The target was a GIY-YIG nuclease family protein from Algoriphagus.

Target sequence: MTALFFVYILYSGSKDRYYIGQTENLEERLFQQNSGYFKKSHTHGIKDWKVVHKISSLSRKQAVNIELHIKRARKRKYLEDHQKYPEISQKLVEYYSDSTQ

Starting minibinder: MSKHKKKQIKIAEKILDLLDEIEEKIEEPDEEFYDLIDDGKYYAVNLDMTEERFEKAIDYLYGIADANDEDEALKHKKKLQKLIEEELEKIKAQ

The two are predicted to dock like this:
């Protein structure tokens, strides 16, 4: 099992909006998000996305589970807490490891 | 039939139901469209599949979400539908 995936949190200052996703290549994904590459999705052409948090070195399954966990919390404070307190992300990585399932 | 087998059948069937709902929204994706795709990821994580088939299932789900037109999205949806139908048949044959 390779651990090549990221879960990332983006913030747009112009729209005051967060976006959560996962990817194998964070730099490429950020560029795609900001260039209008994804014509149908991504909240109507926001182009000032900035990575405010990332969780690195994940398997694909860990990345999917962690992305979904963060999305389902649906709270700004929780997203801000991930940025401020690294142990929150660490606990998610441990929770979604094979030893905690 | 074991409790686990019954649950696995229900998970596979739920994914297929989600794919029908996704297709209904494919021409005019809204917030629910993306919520349905996220639900698909959740059920795929809980379906017993080989790592290779899990990776393909997830790739198809992201392919639906990232598609630039209806035909591209539908292509990925159909590939995922076939993959899940095959998994369902495997589970039933156990």
């Amino acid at each position: 099992m390779t651990a090549l995936f990221f879960v990332y949190i983006l913030y747009s200052g112009s729209k005051d909006r967060y976006y959560i996703g996962q990817t194998e290549n964070l730099e490429e994904r950020l560029f795609q998000q900001n260039s209008g590459y994804f014509k149908k999705s991504h909240t109507h052409g926001i182009k000032d996305w900035k990575v405010v948090h990332k969780i690195s070195s994940l398997s694909r399954k860990q990345a999917v589970n962690i992305e979904l966990h963060i999305k389902r919390a649906r709270k700004r404070k929780y997203l801000e807490d991930h940025q401020k307190y690294p142990e929150i992300s660490q606990k998610l990585v441990e929770y979604y490891s094979d030893s905690t399932q | 039939m074991s409790k686990h087998k019954k649950k696995q059948i229900k998970i596979a069937e739920k994914i297929l139901d989600l794919l029908d709902e996704i297709e209904e929204k494919i021409e005019e994706p809204d917030e629910e469209f993306y919520d349905l795709i996220d639900d698909g990821k959740y059920y795929a994580v809980n379906l017993d599949m080989t790592e290779e088939r899990f990776e393909k299932a997830i790739d198809y789900l992201y392919g639906i979400a990232d598609a630039n037109d209806e035909d591209e999205a539908l292509k990925h949806k159909k590939k995922l539908q076939k993959l899940i139908e095959e998994e369902l048949e495997k589970i039933k044959a156990q």

All structures and effects on binding were computed predictions, and none was measured in an experiment.

The first trial made the edits D66N and A67T in a loop of the binder, and predicted affinity decreased. D66 had formed a salt bridge with the target's R29. The neutral asparagine still lay against target F38 but lost that bridge, while T67 gave up alanine's faint contact with target K40. The lost charge may have mattered here, though the two edits could not be separated. The starting design remained the parent sequence.

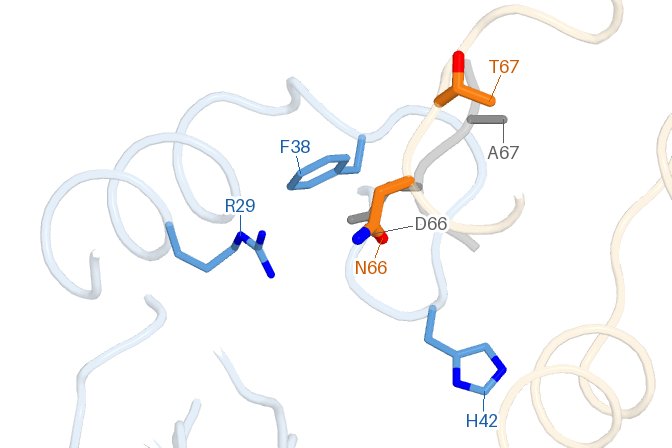
D66N and A67T near target R29, F38 and H42, with old side chains in gray, new ones in orange and target residues in blue. These views use one predicted model apiece and draw its polar contacts as dashes; the text counts only contacts that most of the models share.

Trial 2 put Y42S and V45T into the binder's second helix, a pair expected to hurt binding. Y42 had rested on target R72, which the short serine hardly reached. V45 had fitted against target K61 and V64, whereas threonine made only a backbone hydrogen bond to K61. Reduced packing along this helix was a plausible cause.

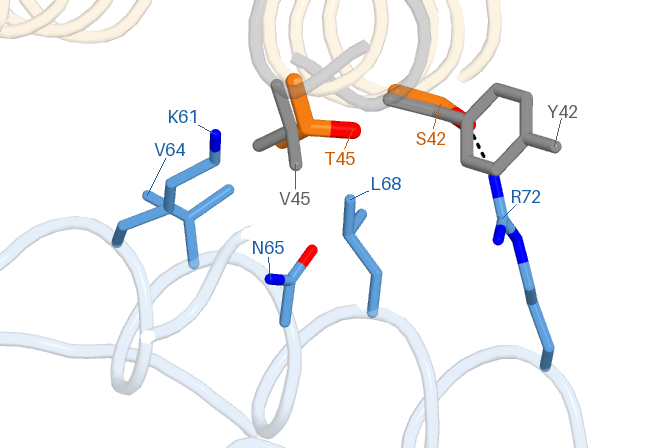
V45T and Y42S with target K61, V64, N65, L68 and R72.

When trial 3 combined Y42S with D66N, the modelled interaction got weaker. The binder again lost its close contact with target R72 and its salt bridge to target R29. Its N68 also stopped hydrogen bonding to the backbone of target K39, and nothing new made up for these losses.

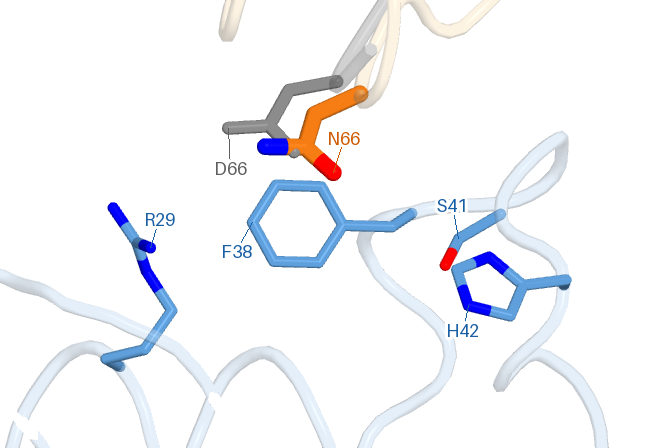
D66N among target R29, F38, S41 and H42.

The loop edits of trial 4, D66L and N68D, were predicted to weaken binding. Leucine stayed against target F38 but could not pair with R29. D68 lost the hydrogen bond to the backbone of target K39, perhaps because aspartate lacks the amide donor of asparagine.

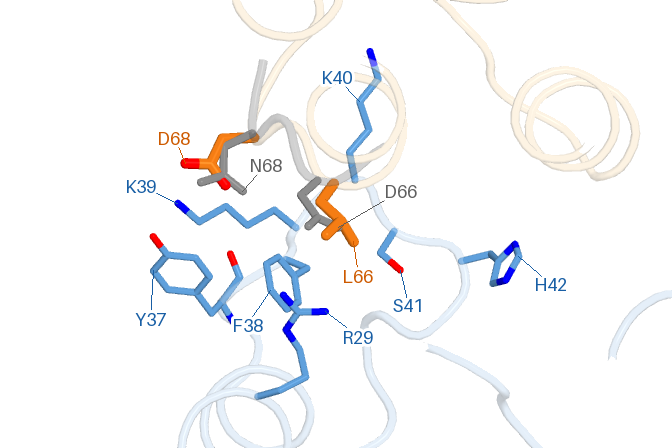
N68D and D66L beside target R29 and the loop from Y37 to H42.

Trial 5 brought D38E and Y62N, and predicted affinity decreased sharply. In the parent sequence, D38 on the second helix touched target L68 and formed a salt bridge with K71, while Y62 on the third hydrogen bonded to target Q22 and E67. The variant could not be placed reliably on the target, so its new contacts were unknown.

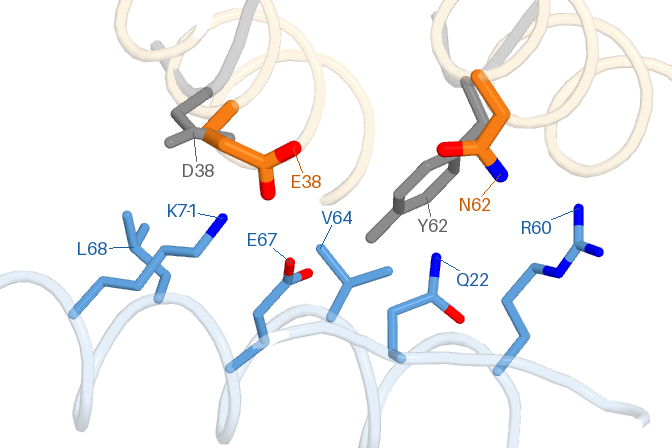
D38E and Y62N with target Q22, E67, L68 and K71.

In trial 6, E55S and E70D were predicted to strengthen binding. On the third helix, E55's salt bridge to target R60 gave way to hydrogen bonds from serine's side chain and backbone. On the fourth, E70 had only grazed target K40, but the shorter aspartate formed a salt bridge with it. The binder's F54 also gained contact with target R60 and V64, and its E31 hydrogen bonded to target H42. The shorter side chains may have allowed a closer fit. Both edits entered the parent sequence.

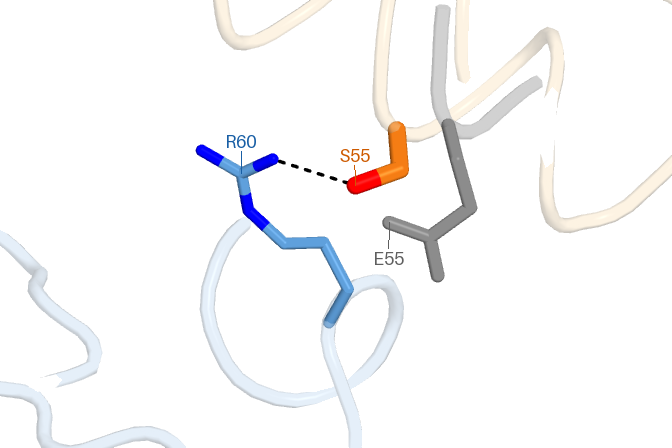
E55S next to target R60.

With A67T and N68E in trial 7, the modelled interaction got weaker. E68 gained a salt bridge to target K39 but lost asparagine's hydrogen bond to that residue's backbone, and T67 lost alanine's backbone pairing with target K40. Hydrogen bonds to target S41 and H42 disappeared too. This suggested that one new charge pair could not replace the hydrogen bonding along the target's loop.

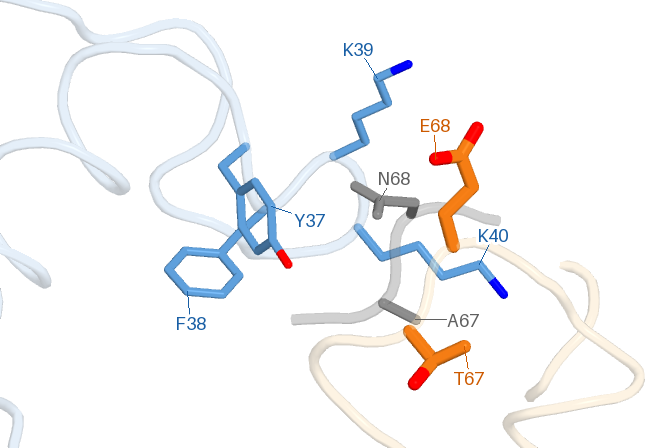
N68E and A67T alongside target Y37, F38, K39 and K40.

Trial 8 tested D38E and Y42Q, which were expected to hurt. E38 kept the salt bridge to target K71 but left L68, while Q42 settled against L68 and hydrogen bonded to target R72. These local contacts did not explain the decline. Farther off, the binder's Y34 lost a hydrogen bond to target H42, and its V45 lost contact with target K61.

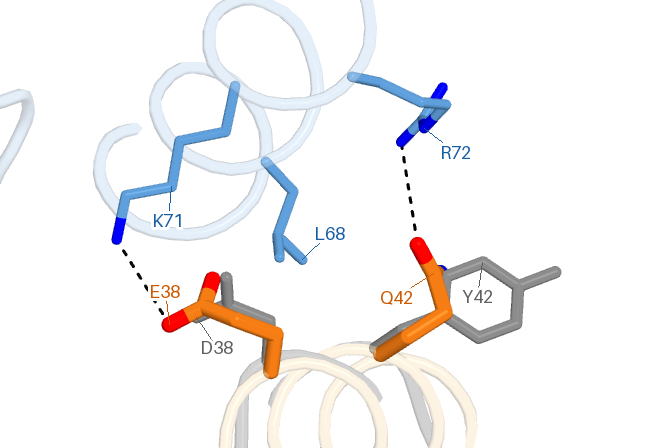
D38E and Y42Q facing target L68, K71 and R72.

D38A and S55T followed in trial 9 and were predicted to weaken binding greatly. No dependable model of the complex emerged. Alanine could not have kept D38's salt bridge to target K71, and threonine's extra methyl might have crowded target R60, but both explanations were conjecture.

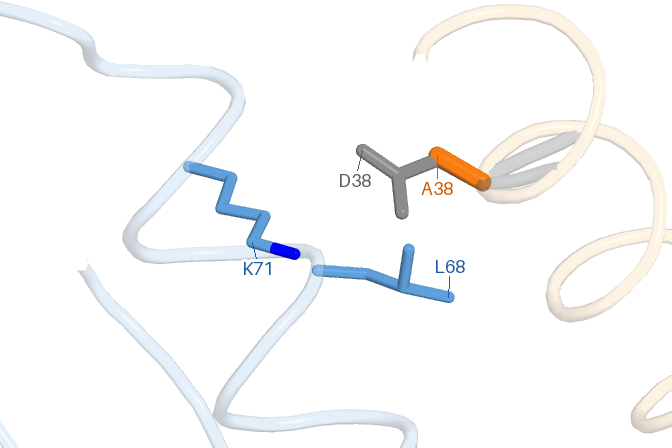
D38A with target L68 and K71.

Trial 10 paired Y42N with A67W, leaving predicted affinity about the same. In this parent sequence Y42 only brushed target L68 and R72, and asparagine did likewise. W67 lay against target K40 and made backbone hydrogen bonds with both K39 and K40. The loop apparently had room for a large side chain, but neither edit was kept.

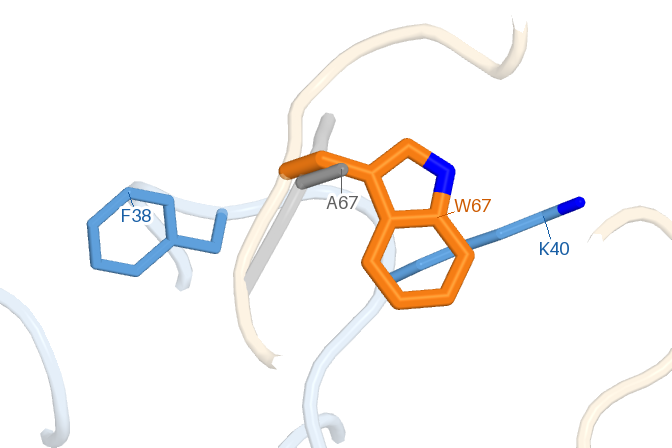
A67W beside target F38 and K40.

Trial 11 introduced Y62D and D66N, and predicted affinity increased. Y62 had leaned on target Q22 and hydrogen bonded to E67, whereas aspartate hydrogen bonded to Q22 and formed a salt bridge with target R60. N66 lost the bridge to target R29 but held on to F38 and S41. An acid at binder position 62 seemed to suit this arginine-bearing patch, and may have offset the charge removed at 66, as nothing had in earlier trials. Both edits were carried forward.

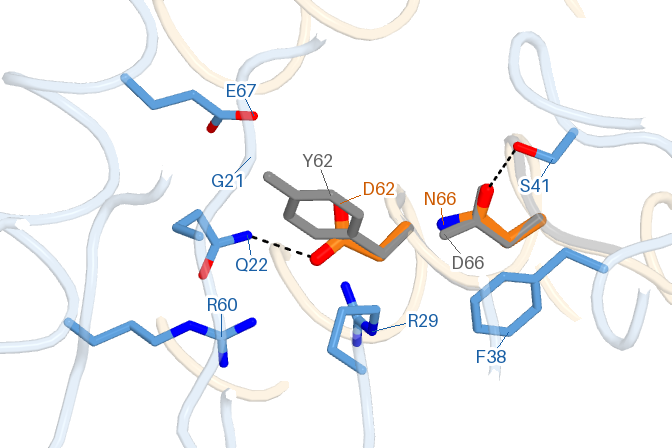
Y62D and D66N among target Q22, R29, F38, S41, R60 and E67.

After F54Y and A67T in trial 12, the modelled interaction got much weaker. F54 had nestled against target R60, K61 and V64, but tyrosine kept only K61. T67 touched target K40 without the former backbone pairing, and the binder's S55 lost a hydrogen bond to target R60. The added hydroxyl may have fitted poorly at position 54, although its effect was not isolated.

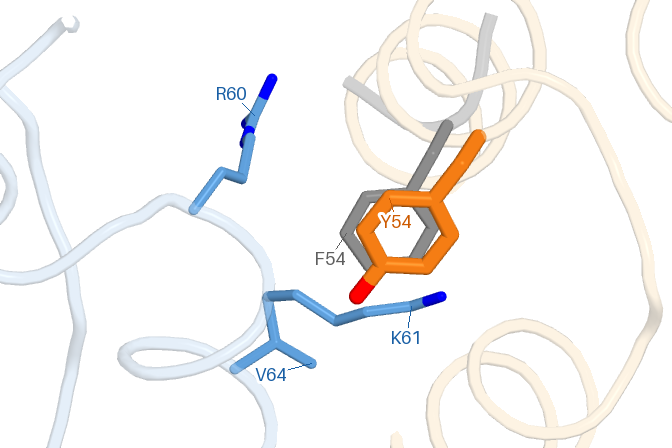
F54Y with target R60, K61 and V64.

The edits of trial 13, E24A and V45T, were expected to make little difference. Position 24, on the binder's first helix, had no lasting target contact before or after. Threonine, close to valine in shape, stayed against target V64 and traded contact with N65 for a backbone hydrogen bond to K61. Keeping V64, which trial 2 had lost, may explain the tolerance. The parent sequence stayed as it was.

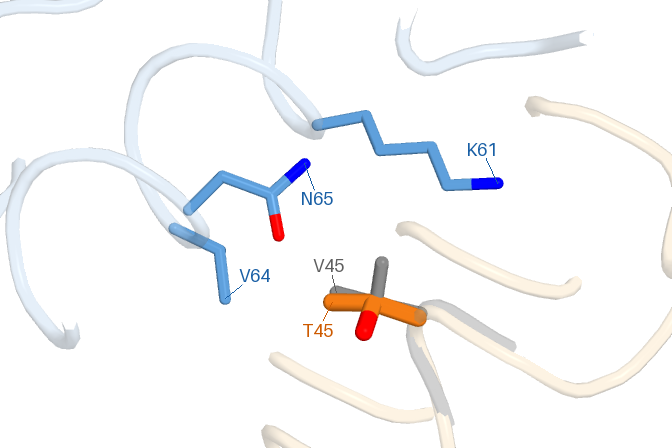
V45T near target K61, V64 and N65.

Trial 14 made V45Y and D69W, and predicted affinity decreased steeply. V45 had sat against target V64 and N65, while D69 in the binder's loop had scarcely met target K40. The variant's placement was too uncertain to read contacts from, though a tyrosine ring could well have been too large for valine's place.

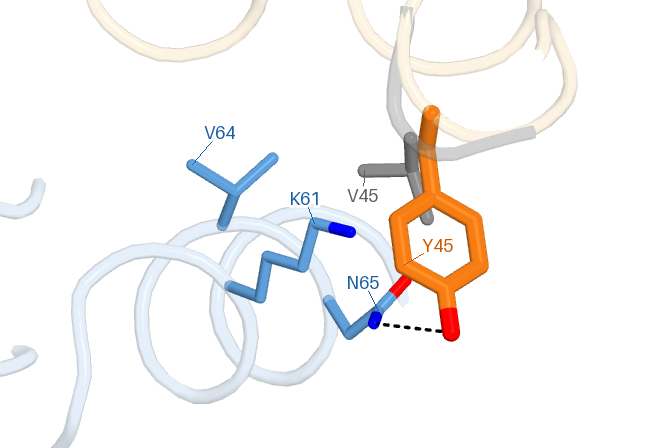
V45Y near target K61, V64 and N65.

With S55N and D62E in trial 15, the modelled interaction was essentially unchanged. N55 kept the backbone hydrogen bond to target R60 but lost the side-chain one. The longer E62 still bonded to target Q22 and moved its salt bridge from R60 to R29, while coming close to the negative charge of target E67. Gains and losses may have cancelled, and the edits were not retained.

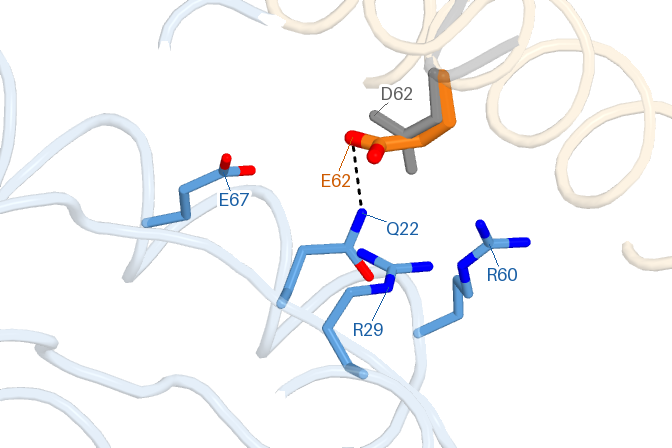
D62E among target Q22, R29, R60 and E67.

In trial 16, K41W and Y42M were expected to hurt binding severely. K41 had formed a salt bridge with target E67 and lain along L68, and Y42 had rested on target R72. No trustworthy bound arrangement was found. Tryptophan removed the positive charge and added bulk, either of which might have unsettled the second helix.

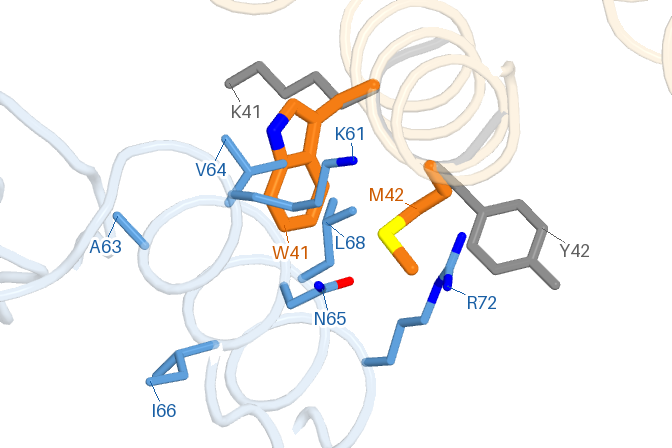
K41W and Y42M, laid onto the parent sequence's pose, with target V64, N65, L68 and R72.

Trial 17 combined F33H with A67T, and the modelled interaction got stronger. Neither residue at position 33, on the binder's second helix, made a steady target contact. T67 extended the backbone pairing from target K40 to K39 as well, and the binder's E27 and P29 gained contacts with K40. Its D62 gained a salt bridge to target R29 and lost the bond to Q22, while its Y34 lost hydrogen bonds to the target's loop. A67T had appeared in three pairs predicted to weaken binding, so any benefit from it probably depended on the surrounding sequence. Both edits were kept.

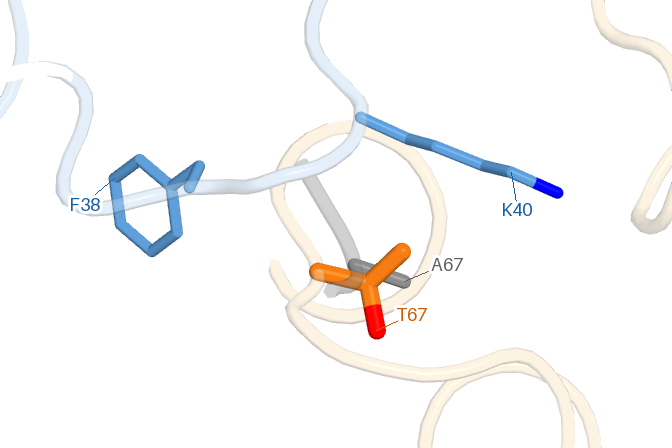
A67T beside target F38 and K40.

That variant was the best design overall. It carried F33H, E55S, Y62D, D66N, A67T and E70D, its interface was modelled with confidence, and it was predicted to bind far more strongly than the start.

Final sequence: MSKHKKKQIKIAEKILDLLDEIEEKIEEPDEEHYDLIDDGKYYAVNLDMTEERFSKAIDYLDGIANTNDDDEALKHKKKLQKLIEEELEKIKAQ

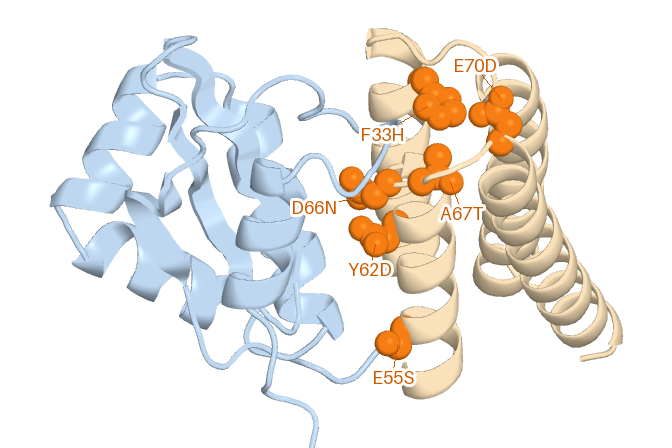
The whole final complex, with the target in pale blue, the binder in pale orange and side chains that differ from the start as orange spheres.

Taken together, the predictions favored a compact nonpolar patch surrounded by complementary charges, although paired edits left each position's role an inference. The binder's V45, F54 and I58 covered target V64, with a small branched side chain preferred at 45 and phenylalanine at 54. Around them, binder aspartates at 38, 59, 62 and 70 met target K71, R60, R29 and K40, respectively. The binder's K41 supplied a positive partner for target E67, and its small polar S55 hydrogen bonded to target R60.

Along the target's loop from F38 to H42, the predictions favored hydrogen bonding, especially through the backbone of binder position 67 and an asparagine at 68. The binder's I26, E27, P29, E31, Y34 and N66 added further contacts there. The changes to avoid were those found in variants predicted to bind more weakly: an acid at 68, replacement of D38, serine at 42, large aromatics at 41 or 45, tyrosine at 54, and removal of the charge at 66 without an acid at 62.